The starting design is an 85-residue minibinder that rests two helices and their neighboring loops against a largely helical face of its target, the damage-inducible protein DinB from Armatimonadota. All structures and binding outcomes here come from computation, and none has been measured.

Target sequence: MDLRSAILQGFDYDQWANTKWVANLGQFRDMLRAQEILEHILFAHKTWLSRCGIDWSQAQFDVPLADLFGASNDLWRAVITDQQLTARVTYETSNGSEHRNTLEEIARHVLLHGAYHRGQLRGLIELEGGRAFPETDFIFFLREFGD

Starting binder: GLPPMSKEEALDYVERWFGYVNYDSEPDPEFYEAVENGDLIKSVELLAELFKKNNLGPGDVHVQRVLEVIAASGDEEALKILESI

In silico complex, binder last:
């Protein structure tokens, strides 16, 4: 599998995983905290798309969160399909510090960032005494959607 | 709407959202001083400035969640500040 195909598969996984957690928000005692974590994953999608030159103004509060993840992942798949993975992106963080990364580094960060925070969701529900929740580890995606 | 929230609960939420938006930047000592002082007004002012820097407005789910929390806290001045972005 080449790098472009692996990153595209990563965004298919990311959408599948985030959508499963959205569908299970009702399992959380502290649903506001769980929504907050998912909304932060979405913020990273929006922020990094903007840094890559994609203005995503459709992250609206009246749209279901799963549909927002669908829209953000569609934009990511288009960017990864259409642009050079070695393209250098210059961006500023909120304090004005300038940084530079390749598109593929940024895409891998977005995917890893999502996995990091989904681990946080798992930790939150375990702290609430929960024991059975969606399995969103990457291997389960591969087993379901692998050839 | 959310059920009523204490000032402390609202401050915790504001602190977390500041950290989420500022997650890949150096900490802002002015913001964390405002939070440590229990100053919800100043904390919301700084969060509103951070939202604007990141092109987040009232149409974004991120801003709306904070608006709901501030409304539930009952702090009308803090609410006006955030609504003005």
């Amino acid at each position: 599998m080449d790098l472009r195909s692996a990153i595209l598969q990563g965004f298919d996984y990311d959408q599948w995983a985030n959508t499963k957690w959205v569908a299970n928000l009702g399992q959380f005692r502290d649903m506001l905290r769980a929504q907050e974590i998912l909304e932060h994953i979405l913020f990273a999608h929006k922020t990094w798309l903007s840094r890559c030159g994609i203005d995503w103004s459709q992250a609206q509060f009246d749209v279901p969160l799963a549909d927002l993840f669908g829209a953000s992942n569609d934009l990511w798949r288009a960017v990864i399909t259409d642009q050079q993975l070695t393209a250098r992106v210059t961006y500023e963080t909120s304090n004005g510090s300038e940084h530079r990364n390749t598109l593929e580094e940024i895409a891998r960060h977005v995917l890893l960032h999502g996995a990091y925070h989904r681990g946080q969701l798992r930790g939150l529900i375990e702290l609430e005494g929960g024991r059975a929740f969606p399995e969103t580890d990457f291997i389960f995606f591969l087993r379901e959607f692998g050839d | 709407g959310l059920p009523p929230m204490s000032k402390e609960e609202a401050l915790d939420y504001v602190e977390r959202w500041f950290g989420y938006v500022n997650y890949d930047s150096e900490p802002d000592p002015e913001f964390y001083e405002a939070v440590e002082n229990g100053d919800l007004i100043k904390s919301v002012e700084l969060l509103a400035e951070l939202f604007k820097k990141n092109n987040l407005g009232p149409g974004d789910v991120h801003v709306q969640r904070v608006l709901e929390v501030i409304a539930a806290s009952g702090d009308e001045e803090a609410l006006k500040i955030l609504e003005s972005i």

The binder's first helix lays Y13, R16, W17, Y20 and V21 along the target helix spanning L32 to F43. In the following loop, binder Y23 reaches target W48, H109 and H113, and binder D24 pairs with target R51. Binder helix 4 brings V61, H62 and R65 around target E39. Each mutant is built on and compared with the template, the best design so far.

Q: What does Y20K+H62L do to the starting design?

A: It brings a large predicted loss. In helix 1, Y20 hydrogen-bonds to target R33, whereas lysine puts a like charge beside that arginine. In helix 4, leucine still touches target F43 but cannot make histidine's hydrogen bonds to the target backbone at E39 and F43. Either replacement could be responsible.

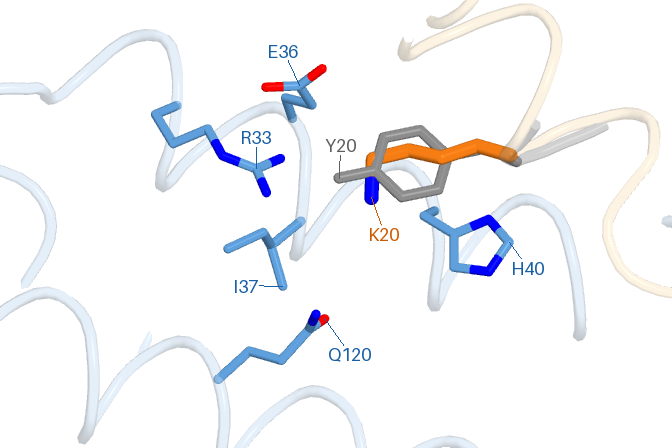
Y20K near target R33, E36, I37 and H40, with the old side chain gray, the new one orange and target residues blue. Dashes in these pictures mark polar contacts in a single prediction; some don't hold up in repeat predictions, and the text doesn't count them.

Q: How does R16H+S25H+V69K fare?

A: It is far inferior by the score. In the template, R16 of helix 1 forms a salt bridge with target E36, loop residue S25 hydrogen-bonds to target N95, and V69 of helix 4 grazes target L32. The mutant cannot be placed reliably, so its contacts are unknown.

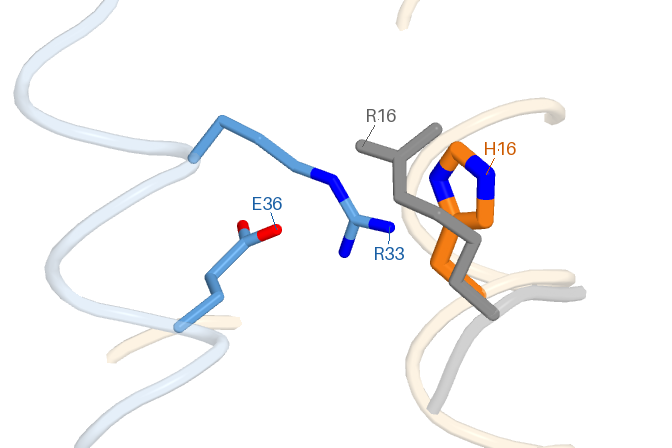
R16H with target R33 and E36.

Q: What follows from N22W+R65K?

A: The pair is computed to be strongly unfavorable. Tryptophan in helix 1 lies against target S94 and N95, where asparagine hardly reached, and binder S25 loses a hydrogen bond to N95. In helix 4, lysine stays against target E39 without arginine's salt bridge. The bulky ring may disturb the loop contacts, but its effect is not isolated.

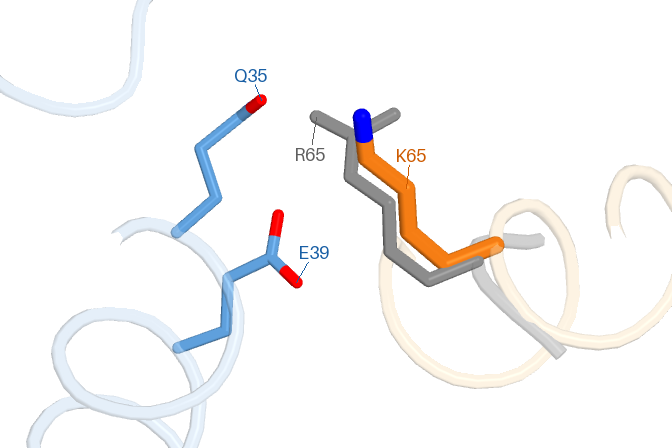
R65K beside target Q35 and E39.

Q: What about Y13F+P58K?

A: This is a predicted gain, and the mutant becomes the template. Without its hydroxyl, the ring at 13 in helix 1 stays on target E36 and leaves target L32. Loop residue P58 only brushed target F61, and lysine finds no lasting partner. These contacts do not explain the gain.

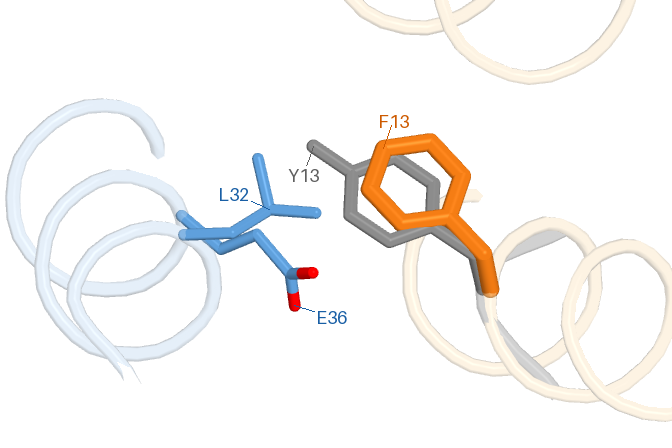
Y13F next to target L32 and E36.

Q: How does helix 4 respond to V61Y+R65Q?

A: The change is predicted to be very damaging. Tyrosine adds a hydrogen bond to target E39, but the backbone bond between V61 and target A59 disappears. Glutamine trades the salt bridge with E39 for a hydrogen bond. Binder L56 and H62 also lose contacts, suggesting that the large ring shifts this part of the binder.

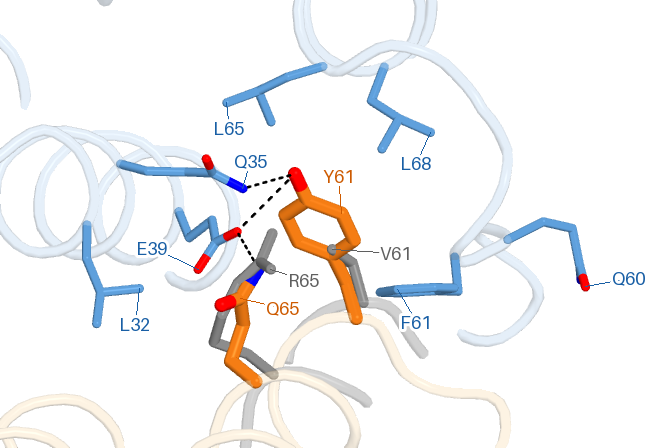
V61Y and R65Q among target residues including Q35, E39, F61 and L68.

Q: What is the effect of G1M+E45K+H62Q?

A: The mutant is superior by the score and is carried forward. Neither position 1 at the chain's start nor 45 in helix 3 holds the target, before or after. Q62 in helix 4 keeps histidine's packing against target E39 and F43 and its bond to the E39 backbone. It gives up target L42 and the F43 backbone bond, but hydrogen-bonds to target Q58. A flexible amide linking the target's helix and loop plausibly helps, although the replacements are not tested separately.

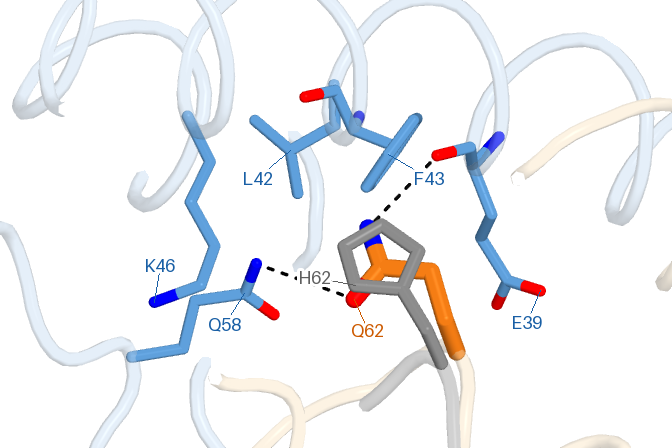
H62Q with target E39, L42, F43, K46 and Q58.

Q: Where does L50Q+R65K lead?

A: It leads to a predicted loss. Glutamine in helix 3 hydrogen-bonds to target S94, which leucine scarcely reached, but binder K53 and N54 lose their bonds to that residue. K65 retains the salt bridge to target E39 and bonds to target Q35, while leaving target L32. The new bond at S94 may simply displace more useful ones.

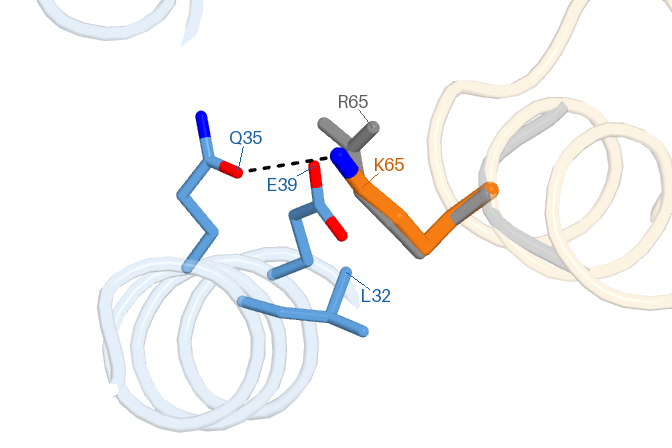
R65K near target L32, Q35 and E39.

Q: What happens with R16M+Y23M?

A: The result is far inferior by the score. M16 in helix 1 has no charge to pair with target E36. Loop residue M23 still lies against target H40 and F43 and adds A44 and T47, but loses tyrosine's contact with target H113 and its hydrogen bonds to target W48 and H109. Nonpolar packing seems a poor substitute for these polar links.

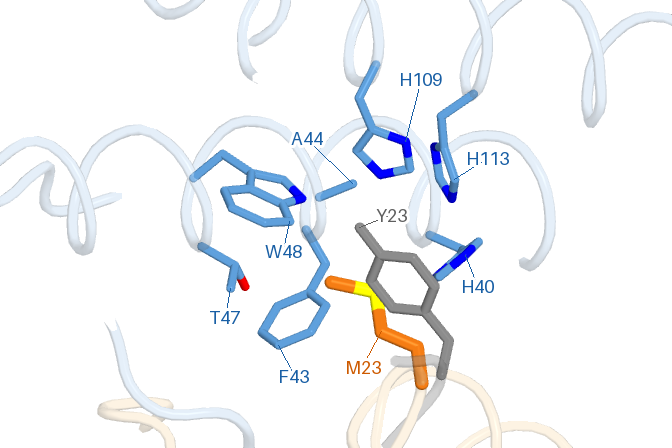
Y23M amid target H40, F43, A44, T47, W48, H109 and H113.

Q: How does Q62T+Q64F, in helix 4, compare with the template?

A: It is computed to be highly unfavorable. Threonine only skims target F43 and makes neither of glutamine's bonds to target E39 and Q58. Phenylalanine rests on target F61, as Q64 already did. The short side chain at 62 is therefore the likelier cause.

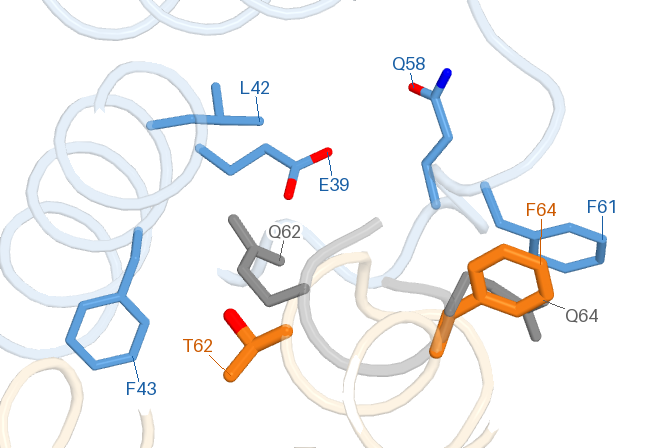
Q62T and Q64F with target E39, L42, F43, Q58 and F61.

Q: And V63Y+R65S, in the same helix?

A: This pair is predicted to be advantageous and enters the template. Position 63 has no stable target contact with either side chain. Serine exchanges arginine's salt bridge to target E39, and its packing there and on target L32, for a hydrogen bond to E39. That salt bridge appears dispensable, but the contacts leave the improvement unexplained.

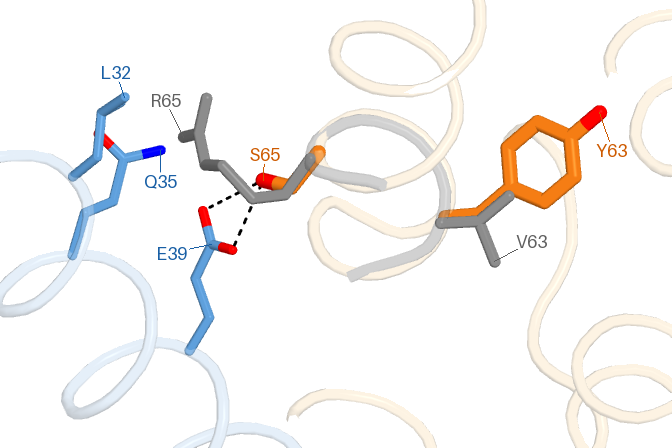
R65S and V63Y shown with target L32, Q35 and E39.

Q: What comes of V21K+V61S?

A: A large predicted loss follows, and no dependable binding arrangement emerges. In the template, V21 of helix 1 covers target F43, while V61 of helix 4 sits against target E39 and L68. Charged or polar side chains probably suit these partly nonpolar spots poorly.

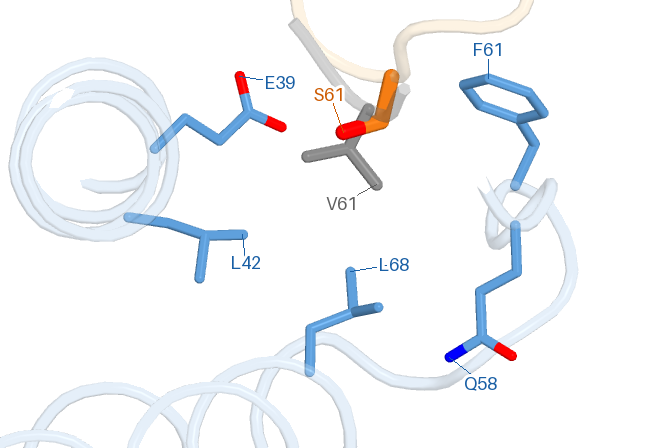
V61S with target E39, L42, Q58, F61 and L68.

Q: What do the loop replacements E26L+N55H do?

A: They are computed to be unfavorable. Position 26 remains at the fringe of target N95. N55 has a backbone hydrogen bond with target K46, whereas histidine only grazes target K46 and S50. Losing that bond may outweigh the contacts that binder V21 and D24 gain around target S94.

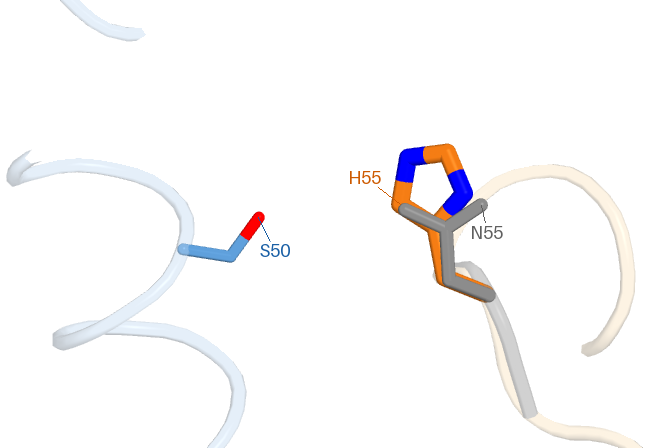
N55H beside target S50.

Q: How does L2Q+D24L turn out?

A: It is predicted to be severely damaging, and the mutant's placement is uncertain. Both positions lie in loops, where L2 leans on target L32 and D24 forms a salt bridge with target R51. Each replacement presumably spoils a chemical match, since glutamine is polar and leucine cannot balance a charge.

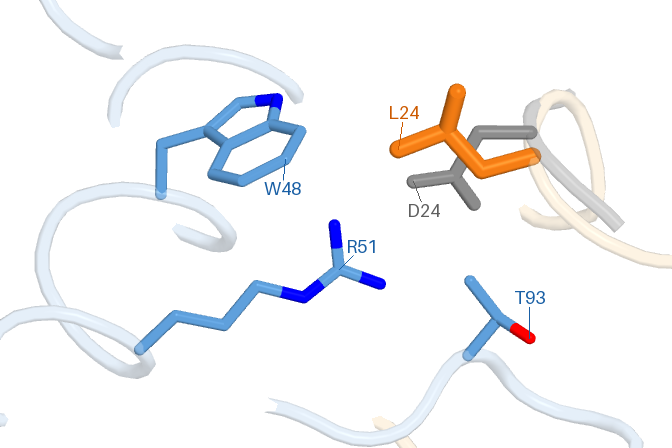
D24L, laid onto the template's pose, with target W48, R51 and T93.

Q: What is the outcome of F13R+W17K+S65H?

A: It is a large predicted loss. In helix 1, aromatic packing gives way to salt bridges, from R13 to target D30 and E36 and from K17 to target E39. H65 in helix 4 keeps a hydrogen bond to E39 and adds packing. However, binder Y20 loses its bond to target E36, and binder Y23 leaves target F43. The new charge pairs may come at the expense of the surrounding fit.

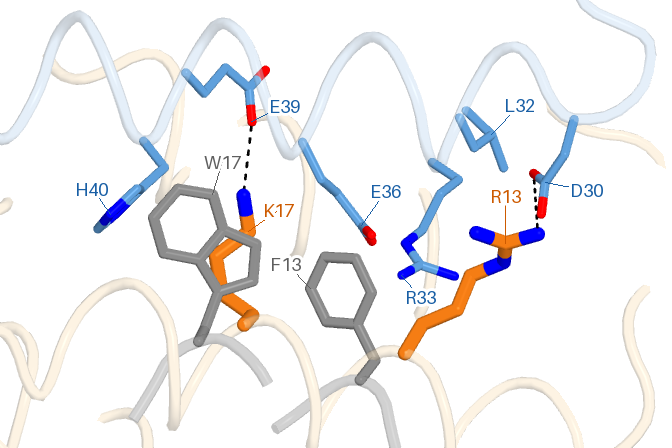
F13R and W17K facing target residues including D30, L32, E36 and E39.

Q: What does S25N+V61K bring?

A: This mutant is far inferior by the score. Loop residue N25 loses serine's hydrogen bonds to target N95. K61 in helix 4 bonds to the backbone of target F61 and V63, but lacks valine's backbone bond with target Q58. Binder Y20 and Y23 again lose their respective links to target E36 and F43, which suggests a wider shift.

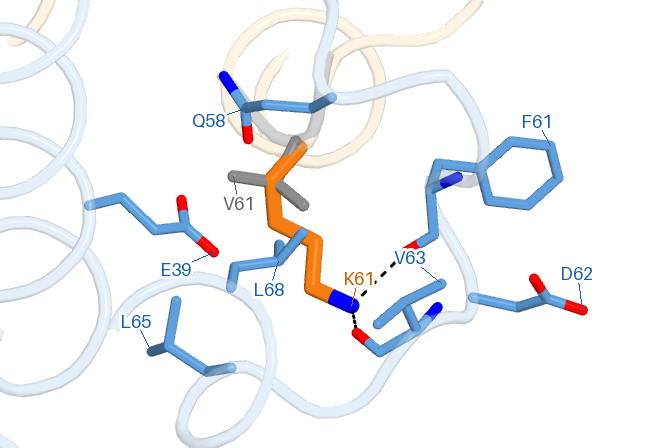
V61K among target residues including E39, Q58, F61, V63 and L68.

Q: How does the template take F13V+E26N?

A: The pair is predicted to be tolerated, with about the same result as the template, and is not carried forward. The smaller valine in helix 1 hardly reaches target E36, and loop position 26 stays marginal to target N95. Hydrogen bonds around target S94 and N95 rearrange. The ring at 13 seems to contribute little.

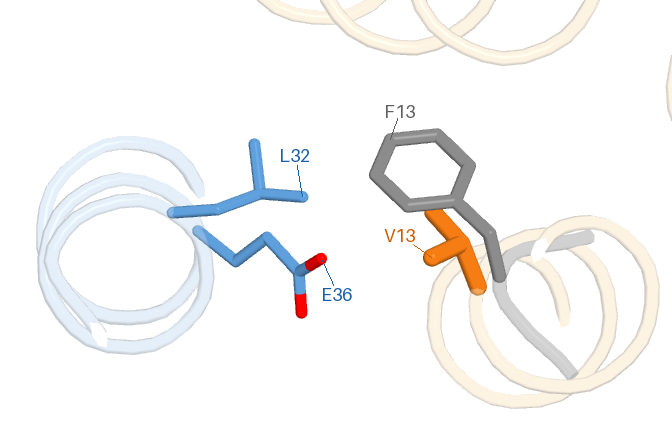
F13V near target L32 and E36.

The best design overall carries G1M+Y13F+E45K+P58K+H62Q+V63Y+R65S. It is far superior to the start by the score, and its interface is modelled with confidence.

Final binder: MLPPMSKEEALDFVERWFGYVNYDSEPDPEFYEAVENGDLIKSVKLLAELFKKNNLGKGDVQYQSVLEVIAASGDEEALKILESI

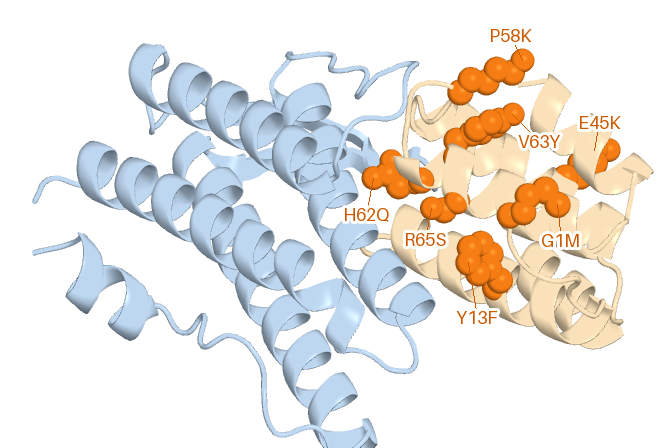
The final complex, with the target pale blue, the binder pale orange and side chains that differ from the start as orange spheres.

The predictions favor a binder that covers target E36, E39, H40 and F43 and secures that patch with polar links on either side. Because every mutant combines replacements, the preferences at single positions are inferences. On the binder, helix 1 supplies aromatic W17 and Y20, small nonpolar V21, and positive R16 opposite target E36. The next loop is best served by tyrosine at 23 for target W48 and H109, an acid at 24 for target R51, and serine at 25 for target N95. Binder K53 and N54 hold target S94, while binder N55, L56 and D60 engage target K46.

In binder helix 4, the favored combination is compact valine at 61, glutamine at 62 to reach both target E39 and Q58, and serine at 65 alongside tyrosine at 63. Binder positions 13 and 26 allow some variation. The predictions argue against lysine near target R33, bulky or polar side chains at binder 61, short or nonpolar ones at 62, and new hydrogen bonds or salt bridges that displace established contacts.